# Editing a minibinder against a bacterial DUF2203 protein

An arginine at the end of a helix stands out on the target, a bacterial protein of the DUF2203 family. The starting design, a 64-residue minibinder with two helices, uses its charge for a salt bridge, its side chain for packing and its backbone for hydrogen bonding. All structures here are models, and the effects on binding are computed estimates that no experiment has tested.

Target sequence: MNPGATGEATLARQRFHKLFSAEEANQLLPRLQILIRELQVQANALRERIRELARADERLRGLDLPEVLERYPELAPLAARMSELAAEIESTGGLLKDIDLGLVDFPFEIGETGDGEVEIGFLCWQYGEPNIVAWHPLGDGFAGRRPLPGASKVYLN

Starting binder: SIIEIIAAAAFLLFLYMSQKVHYEYQKKVENDDDEDEVFEEYINKLLQLVVEAVQIYRELLKQQ

A model of the two together, with the target as the first chain:
């Protein structure tokens, strides 16, 4: 009797909310491009406001994040907008890994092990790439990305 | 309620992470590192922490 992958796939899915195919993840990229771009705009705005305030008030350099937001409530709308964008990005099931590099990972099934367990990795996308062409295993990051079989970048070589 | 307990746990983890980021920053300043470069790095970590607060809450919800 072959061990059923159904029960083991269910256990692997408990670790992640959703597993993606490359096709499913690619369908999200137009929306994610917009969200990441806006997140980066808001992040840059917050950085510039903090730099301005620190030039006018040296005490800011000694504050932790709750203290900064308490003393300068004008920063709260910018932080809140960043949080909203991050939540919207992650509501797709993608995992935001880096704001400035624009890195988003998507959990996906690599295949089965020899004992019938589902192997999980991450489809790996960077803001600006037109489609997903790479993945990395659990425990590796962007630097460990590997080509996705049958995929190639279009127009950006 | 269970939702309120999860939210409180997420907030406490966020506070812990904020204190850790701040402590590491203060140690760099005390060690004669370039104060402006260290402060820029700190700003970037604060921004990442804002995003990570969302991730902490969502991760804790998944454990239900």
């Amino acid at each position: 009797m072959n061990p059923g992958a159904t029960g083991e796939a269910t256990l692997a899915r408990q670790r992640f909310h959703k597993l993606f195919s490359a096709e499913e993840a690619n369908q999200l990229l137009p929306r994610l491009q917009i969200l990441i771009r806006e997140l980066q705009v808001q992040a840059n705005a917050l950085r510039e406001r903090i730099r301005e305030l620190a030039r006018a008030d040296e005490r800011l350099r000694g504050l932790d994040l709750p203290e900064v937001l308490e003393r300068y409530p004008e920063l709260a709308p910018l932080a809140a907008r960043m949080s909203e964008l991050a939540a919207e990005i992650e509501s797709t099931g993608g995992l935001l890994k880096d704001i400035d590099l624009g890195l988003v990972d998507f959990p996906f099934e690599i295949g089965e092990t020899g004992d019938g367990e589902v192997e999980i990795g991450f489809l790996c996308w960077q803001y600006g790439e037109p489609n997903i062409v790479a993945w990395h295993p659990l425990g590796d990051g962007f630097a460990g990305r590997r080509p996705l079989p049958g995929a190639s970048k279009v127009y950006l070589n | 309620s269970i939702i309120e307990i999860i939210a409180a746990a997420a907030f406490l983890l966020f506070l812990y992470m904020s204190q850790k980021v701040h402590y590491e920053y203060q140690k760099k300043v005390e060690n004669d590192d370039d104060e402006d470069e260290v402060f820029e790095e700190y700003i970037n970590k604060l921004l990442q922490l804002v995003v990570e607060a969302v991730q902490i809450y969502r991760e804790l919800l998944k454990q239900q």

That arginine is target R61, met by binder Y25, D36 and F39. Nearby, binder F14, L46 and L49 gather around target L65, and the binder's second helix runs past target R47 and M82 toward E90. Each step applies one or more replacements to the reference, the best design so far, and is compared with it.

## 1. E40Y + I43E

In the binder's second helix, E40 forms a salt bridge with target R51, and I43 packs against target R47 and I50. Replacing both is computed to be strongly unfavorable.

The model finds no reliable pose, so new contacts cannot be read. Losing a charge pair and putting a carboxylate against a hydrocarbon side chain are both plausible costs, but the step does not separate them.

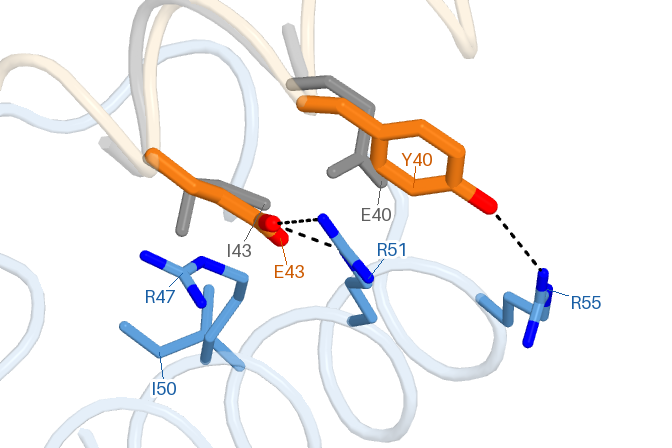
Binder E40Y + I43E near target R47, I50, R51 and R55, with old side chains gray, new ones orange and target residues blue. Only one of the repeated predictions is pictured each time, with dashes for its possible hydrogen bonds; the discussion ignores those that don't recur across predictions.

## 2. I43L

Binder I43, lying against target R47 and I50, now becomes its isomer leucine. Predicted binding is reduced.

L43 keeps the same partners, while binder V50 shifts from target A79 to M82. The contacts do not explain the loss, though isoleucine's branch close to the backbone may fit this surface better.

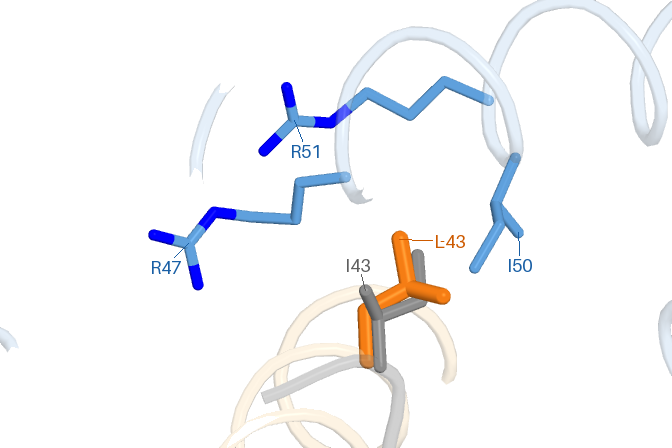
Binder I43L beside target R47, I50 and R51.

## 3. L46Y

Binder L46 is part of the nonpolar cluster around target L65. The tyrosine variant is inferior by the score.

Y46 still touches L65. Binder H22 and Q48 gain contacts with target L63 and the K97 backbone, respectively, but binder V50 loses target A79. A larger, rigid ring may disturb how the helix settles here.

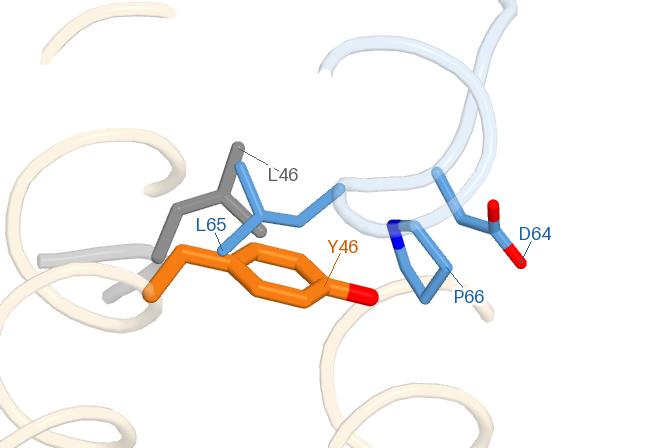
Binder L46Y beside target D64, L65 and P66.

## 4. K62R

Binder K62, near the end of the second helix, only grazes target H17. With arginine, predicted binding is improved, and K62R enters the reference.

R62 hydrogen-bonds to the backbone of target Q14. Both residues are cationic, so the gain probably reflects the reach and extra donors of the guanidinium group. Distant contacts also change: binder S18 gains target L65 and binder Q19 bonds to target D64, while binder H22 and Y42 lose bonds to the backbone of that loop.

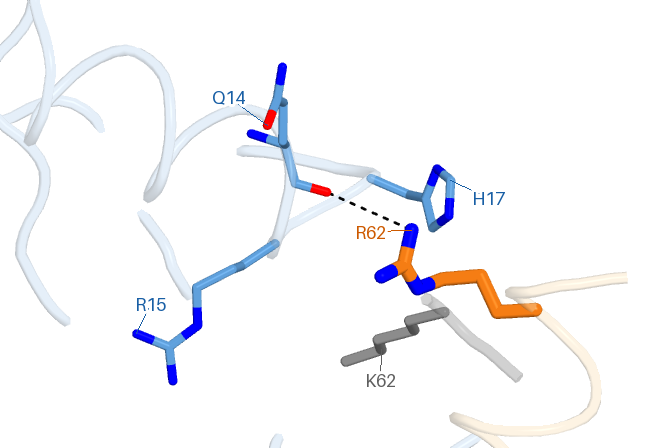
Binder K62R with target Q14, R15 and H17.

## 5. E35F + F39M

The backbone of binder E35 hydrogen-bonds to target R61, and binder F39 rests on target I50, A54, L60 and R61. The double replacement is far inferior by the score.

No dependable pose emerges. Flexible methionine may fill the hydrophobic patch less well than a ring, and E35F removes an acid near an arginine, but either or both could be responsible.

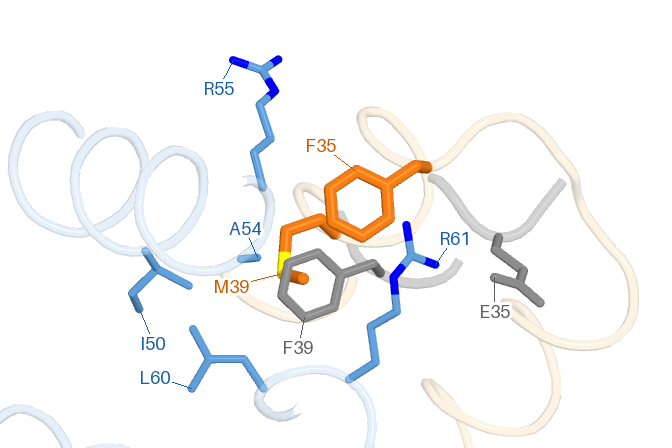
Binder E35F + F39M near target I50, A54, R55, L60 and R61.

## 6. L15E

In the first helix, binder L15 makes only glancing contact with target P66. Glutamate here is computed to be unfavorable.

E15 finds no stable partner. Binder S18 loses target L65 and binder F39 loses target I50, although the loop bonds of binder H22 and Y42 return. Since the leucine touched so little, the likelier cost is a negative charge beside a nonpolar surface, not far from target D64.

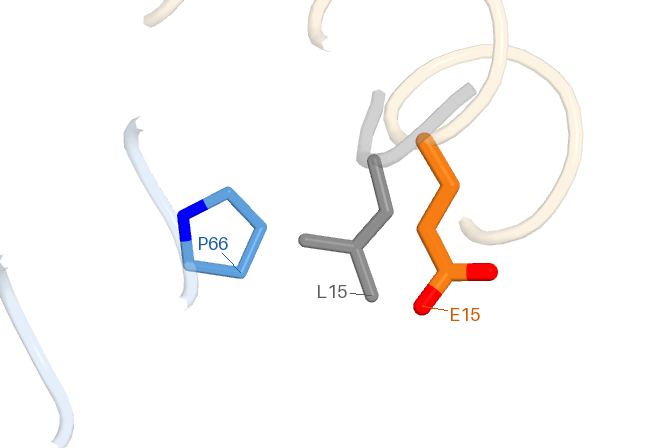
Binder L15E beside target P66.

## 7. I3T

Binder I3, at the start of the first helix, has no lasting contact with the target. Threonine leaves predicted binding essentially unchanged, and the reference keeps I3.

T3 is equally unengaged, so in this pose the added hydroxyl appears to matter little.

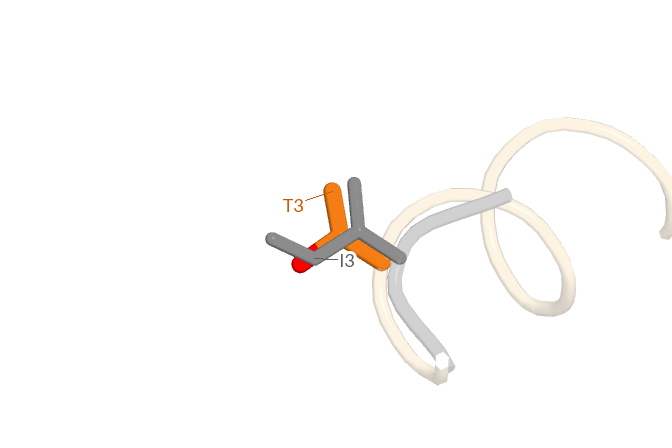
Binder I3T, with no target residue close enough to be drawn.

## 8. V51A

Binder V51 packs against target L96 and I99. Shortening it to alanine is computed to be favorable, and the reference now carries K62R + V51A.

A51 retains both partners. The first helix also engages further: binder I3 reaches target A87 and S91, and the backbone of binder A7 bonds to target S83, which binder V54 leaves. The smaller side chain may let the binder settle closer, and alanine's preference for helices could also help.

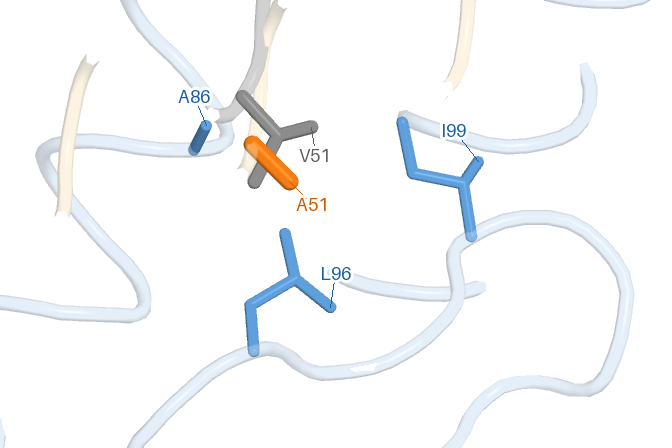
Binder V51A with target A86, L96 and I99.

## 9. I3T + F11Y

Binder I3 now packs on target A87, E88 and S91, while binder F11 covers target A79, A80 and S83. With both replaced, predicted binding is sharply reduced.

Neither T3 nor Y11 holds a steady contact, and binder A7 loses target S83 and E84. Much of the first helix seems to let go, but this step alone cannot say which new hydroxyl causes it.

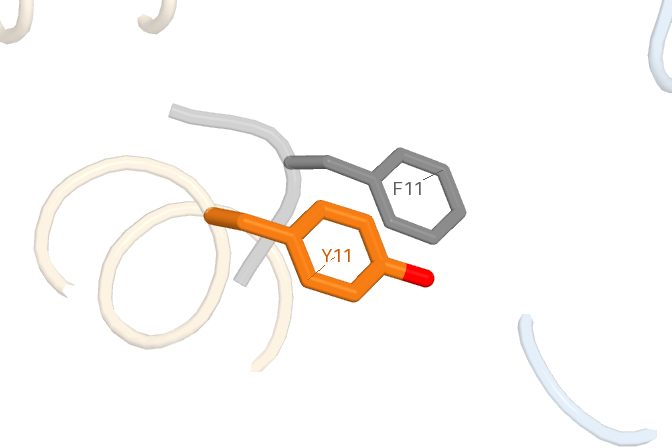
F11Y, with the old binder laid onto the new pose and no target residue close enough to be drawn.

## 10. I3T

Binder I3, with its contacts to target A87, E88 and S91, is replaced alone. The variant is about level with the reference by the score and is not kept.

T3 retains only A87. Binder A7 loses its bond to target S83, and binder E59 gains a salt bridge with target R15. This tolerance points to F11Y as the main cost in step 9.

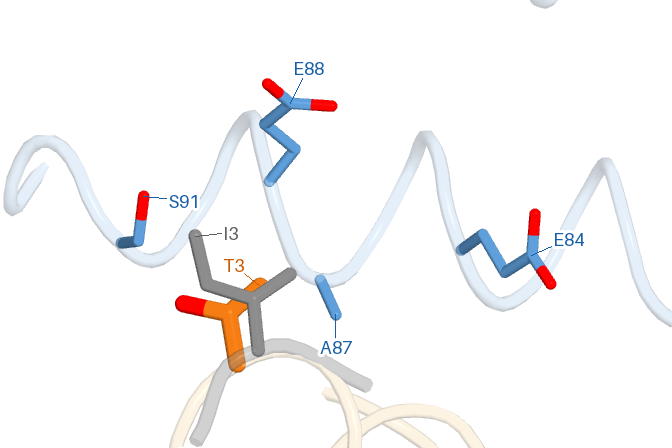
Binder I3T with target E84, A87, E88 and S91.

## 11. F11Y + R58K

Binder F11 lies on target A79, A80 and S83. Binder R58 engages target E90 through packing, a salt bridge and a hydrogen bond to its backbone. The pair is computed to be very unfavorable.

The pose shifts, leaving Y11 without a steady partner and K58 just brushing target A87. Binder I3 and A7 lose contacts as well. The resemblance to step 9 again implicates F11Y, without settling the effect of R58K.

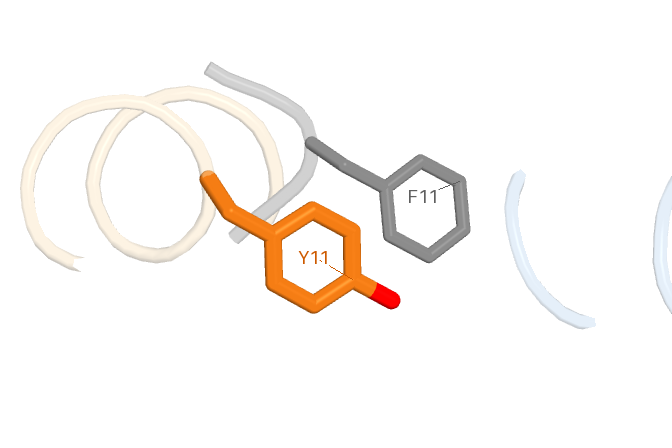
F11Y in the old binder's overlay on the new pose, with no target residue near enough to be drawn.

## 12. F11Y

The only change is a hydroxyl on binder F11, the ring over target A79, A80 and S83. Predicted binding is greatly reduced.

Y11 again has no stable contact, binder I3 loses target A87 and S91, and binder A7 loses its bond to target S83. This replacement alone is therefore enough to produce a large loss. The ring probably fits closely over these small residues, leaving no room or suitable partner for a buried hydroxyl.

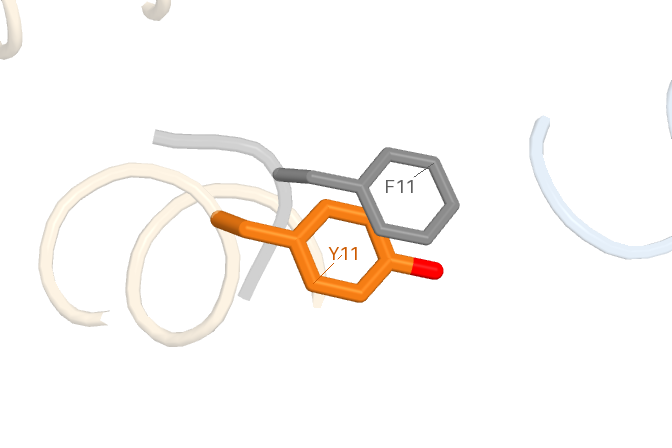
F11Y alone, with the old binder laid onto the new pose and no target residue close enough to be drawn.

## 13. Q19R

Binder Q19 sits at the fringe of target D64 and P66. Arginine is computed to be roughly neutral, so Q19 stays.

R19 packs on P66 but forms no salt bridge with D64. An added contact at an exposed edge may be worth too little to register.

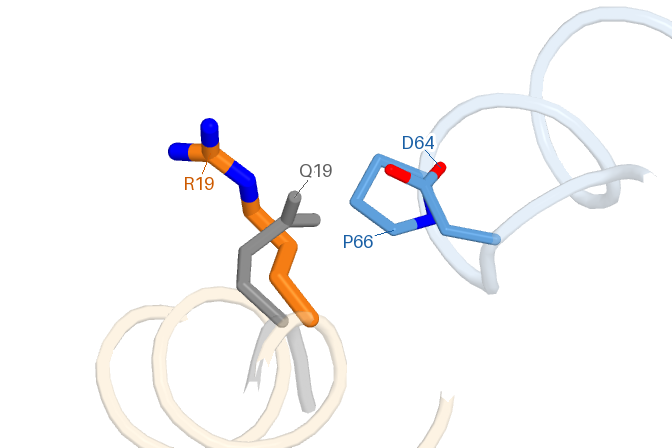
Binder Q19R beside target D64 and P66.

## 14. I6T + F14W

Binder I6 lightly touches target A87, and binder F14 packs on target L65. The double variant is superior by the score, and both replacements join the reference.

T6 packs on A87, while W14 spans target L65, A79 and M82. Binder F11 gains target L69 and binder L15 gains target P66, though binder A51 loses target I99. The larger indole plausibly fills space between the target's loop and helix, but neither replacement is tested alone, so the gain belongs to the pair.

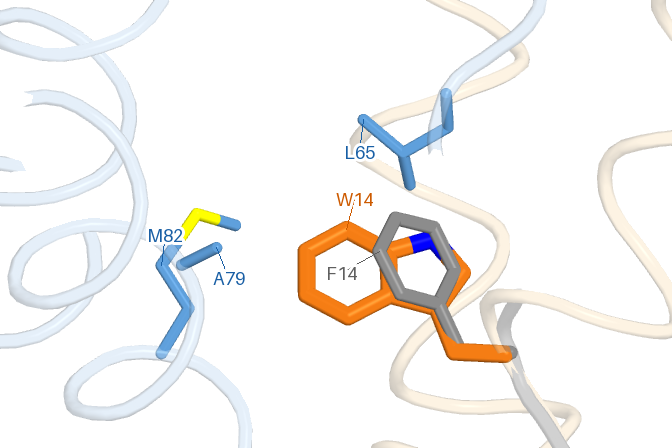
Binder F14W with target L65, A79 and M82.

## 15. I3V

Binder I3 contacts target A87 and S91 in the new reference. With valine, predicted binding is practically the same, and the replacement is dropped.

V3 keeps A87 and trades S91 for E88. As with threonine, this end of the helix seems to accept a smaller side chain.

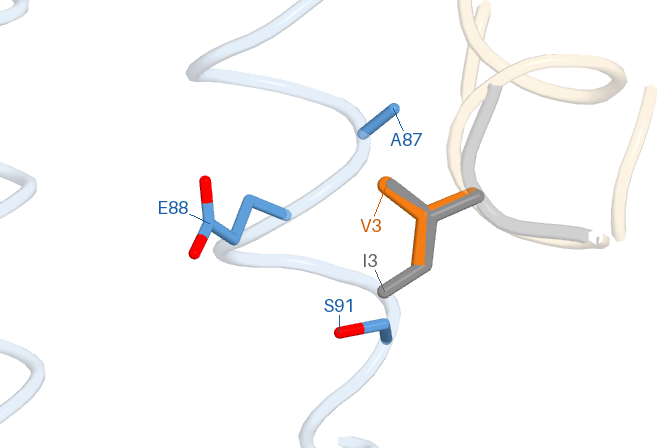
Binder I3V with target A87, E88 and S91.

## 16. E35T

Binder E35 is now only loosely in touch with target R61. The threonine variant is comparable by the score and is not adopted.

The T35 backbone bonds to R61, and binder D34 forms a salt bridge with it, while binder F39 loses target L60. Neighboring acids can apparently serve the arginine, which suggests that losing the E35 charge was not the main problem in step 5.

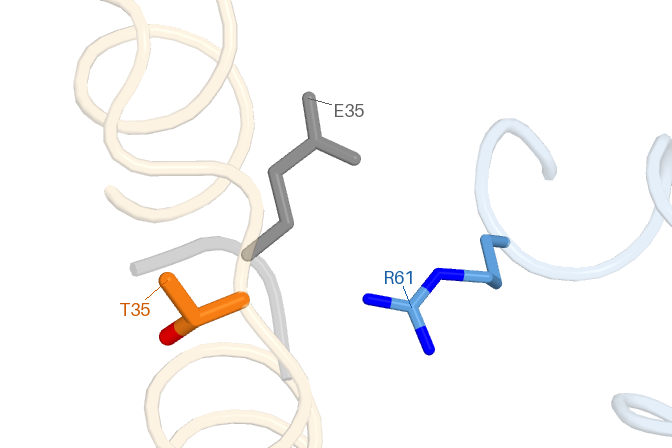
Binder E35T beside target R61.

## 17. R58Y

Binder R58 packs against target H17 and E90. Tyrosine is computed to make little difference, and R58 remains.

Y58 hydrogen-bonds to the backbone of target A87 and packs on A87, E90 and S91. The ring's contacts seem to compensate for the arginine's, so a positive charge appears optional here.

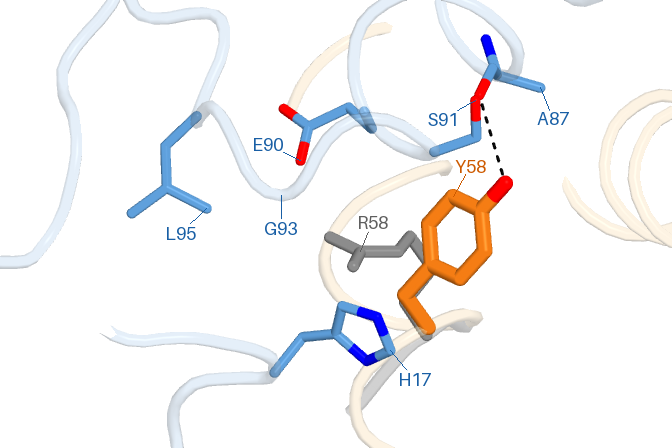
Binder R58Y with target H17, A87, E90, S91, G93 and L95.

## 18. Q48N

Binder Q48 hydrogen-bonds to target D98, D100 and the backbone of I99, and packs on D98 and I99. Predicted binding is about unchanged with asparagine, which is not carried forward.

The shorter amide keeps only the bond to the I99 backbone. The lost aspartate bonds may be worth little because water can replace them.

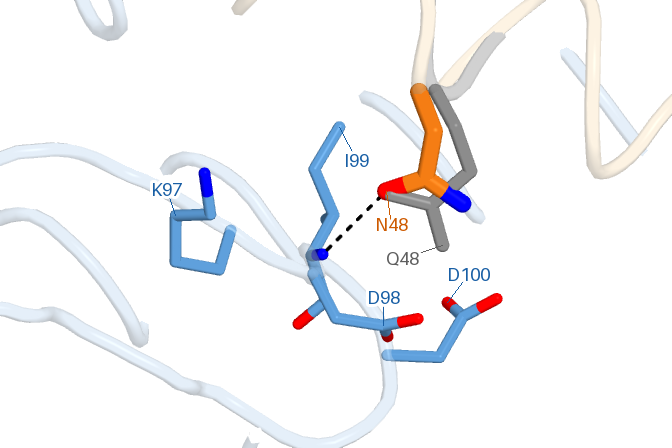
Binder Q48N with target K97, D98, I99 and D100.

## 19. L15G + R58K

Binder L15 packs on target L65 and P66, and binder R58 on target H17 and E90. Together the replacements are computed to be nearly neutral, and the reference stands.

G15 scarcely reaches the loop, while K58 forms a salt bridge with E90 and bonds to its backbone. The effects could cancel. Still, the result fits the idea that charge, more than lost leucine packing, hurts in step 6, and that F11Y drives the loss in step 11.

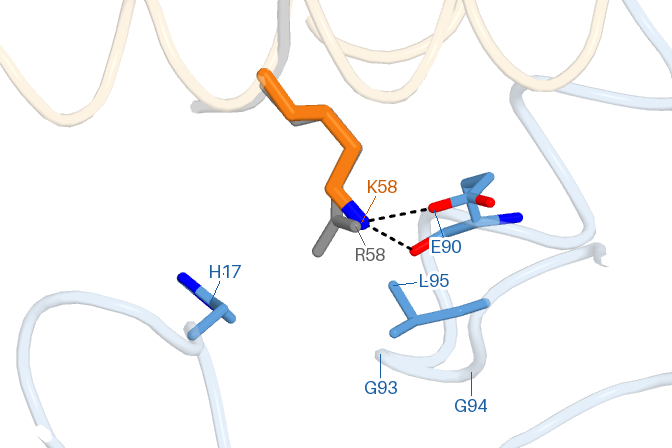
Binder R58K with target H17, E90, G93, G94 and L95.

## What the target asks of a binder

The best design carries I6T + F14W + V51A + K62R. It is far superior to the start by the score, and its interface is modeled with confidence.

Final binder: SIIEITAAAAFLLWLYMSQKVHYEYQKKVENDDDEDEVFEEYINKLLQLVAEAVQIYRELLRQQ

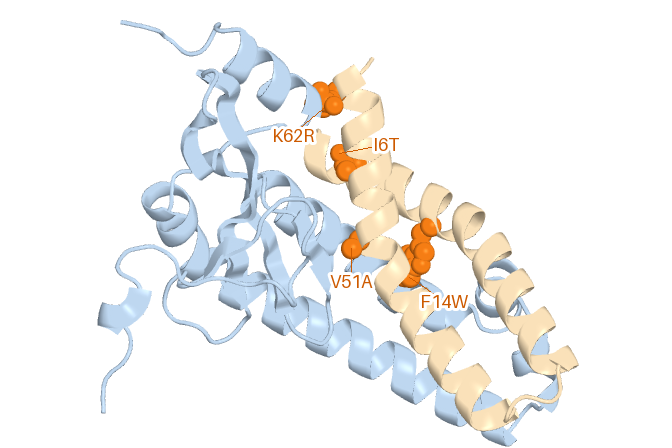
The final complex, with the target pale blue, the binder pale orange and side chains that differ from the start shown as orange spheres.

The predictions favor a nonpolar center shaped to the target. The clearest preference is phenylalanine at binder position 11, over target L69, A79, A80 and S83. Tryptophan at binder 14, favored together with threonine at 6, connects target L65 to A79 and M82. On the binder's second helix, isoleucine at 43 is preferred against target I50, leucine at 46 against target L65, and a small alanine at 51 against target L96. Binder F39 and L47 also pack extensively, but neither is tested alone.

Around this center, the predictions favor arginine at binder 62, within reach of the target Q14 backbone. Binder D36 and E40 pair with target R61 and R51 in the final model, although their individual worth is unknown. Binder positions 3, 19, 35, 48 and 58 each tolerate a single replacement, and new contacts there bring no clear predicted gain.

The changes to avoid in the binder, by these predictions, are tyrosine at 11 above all, then glutamate at 15, leucine at 43 and tyrosine at 46. The pairs E40Y + I43E and E35F + F39M, which face the target's I50 patch and its flanking arginines, each leave the model without a reliable pose.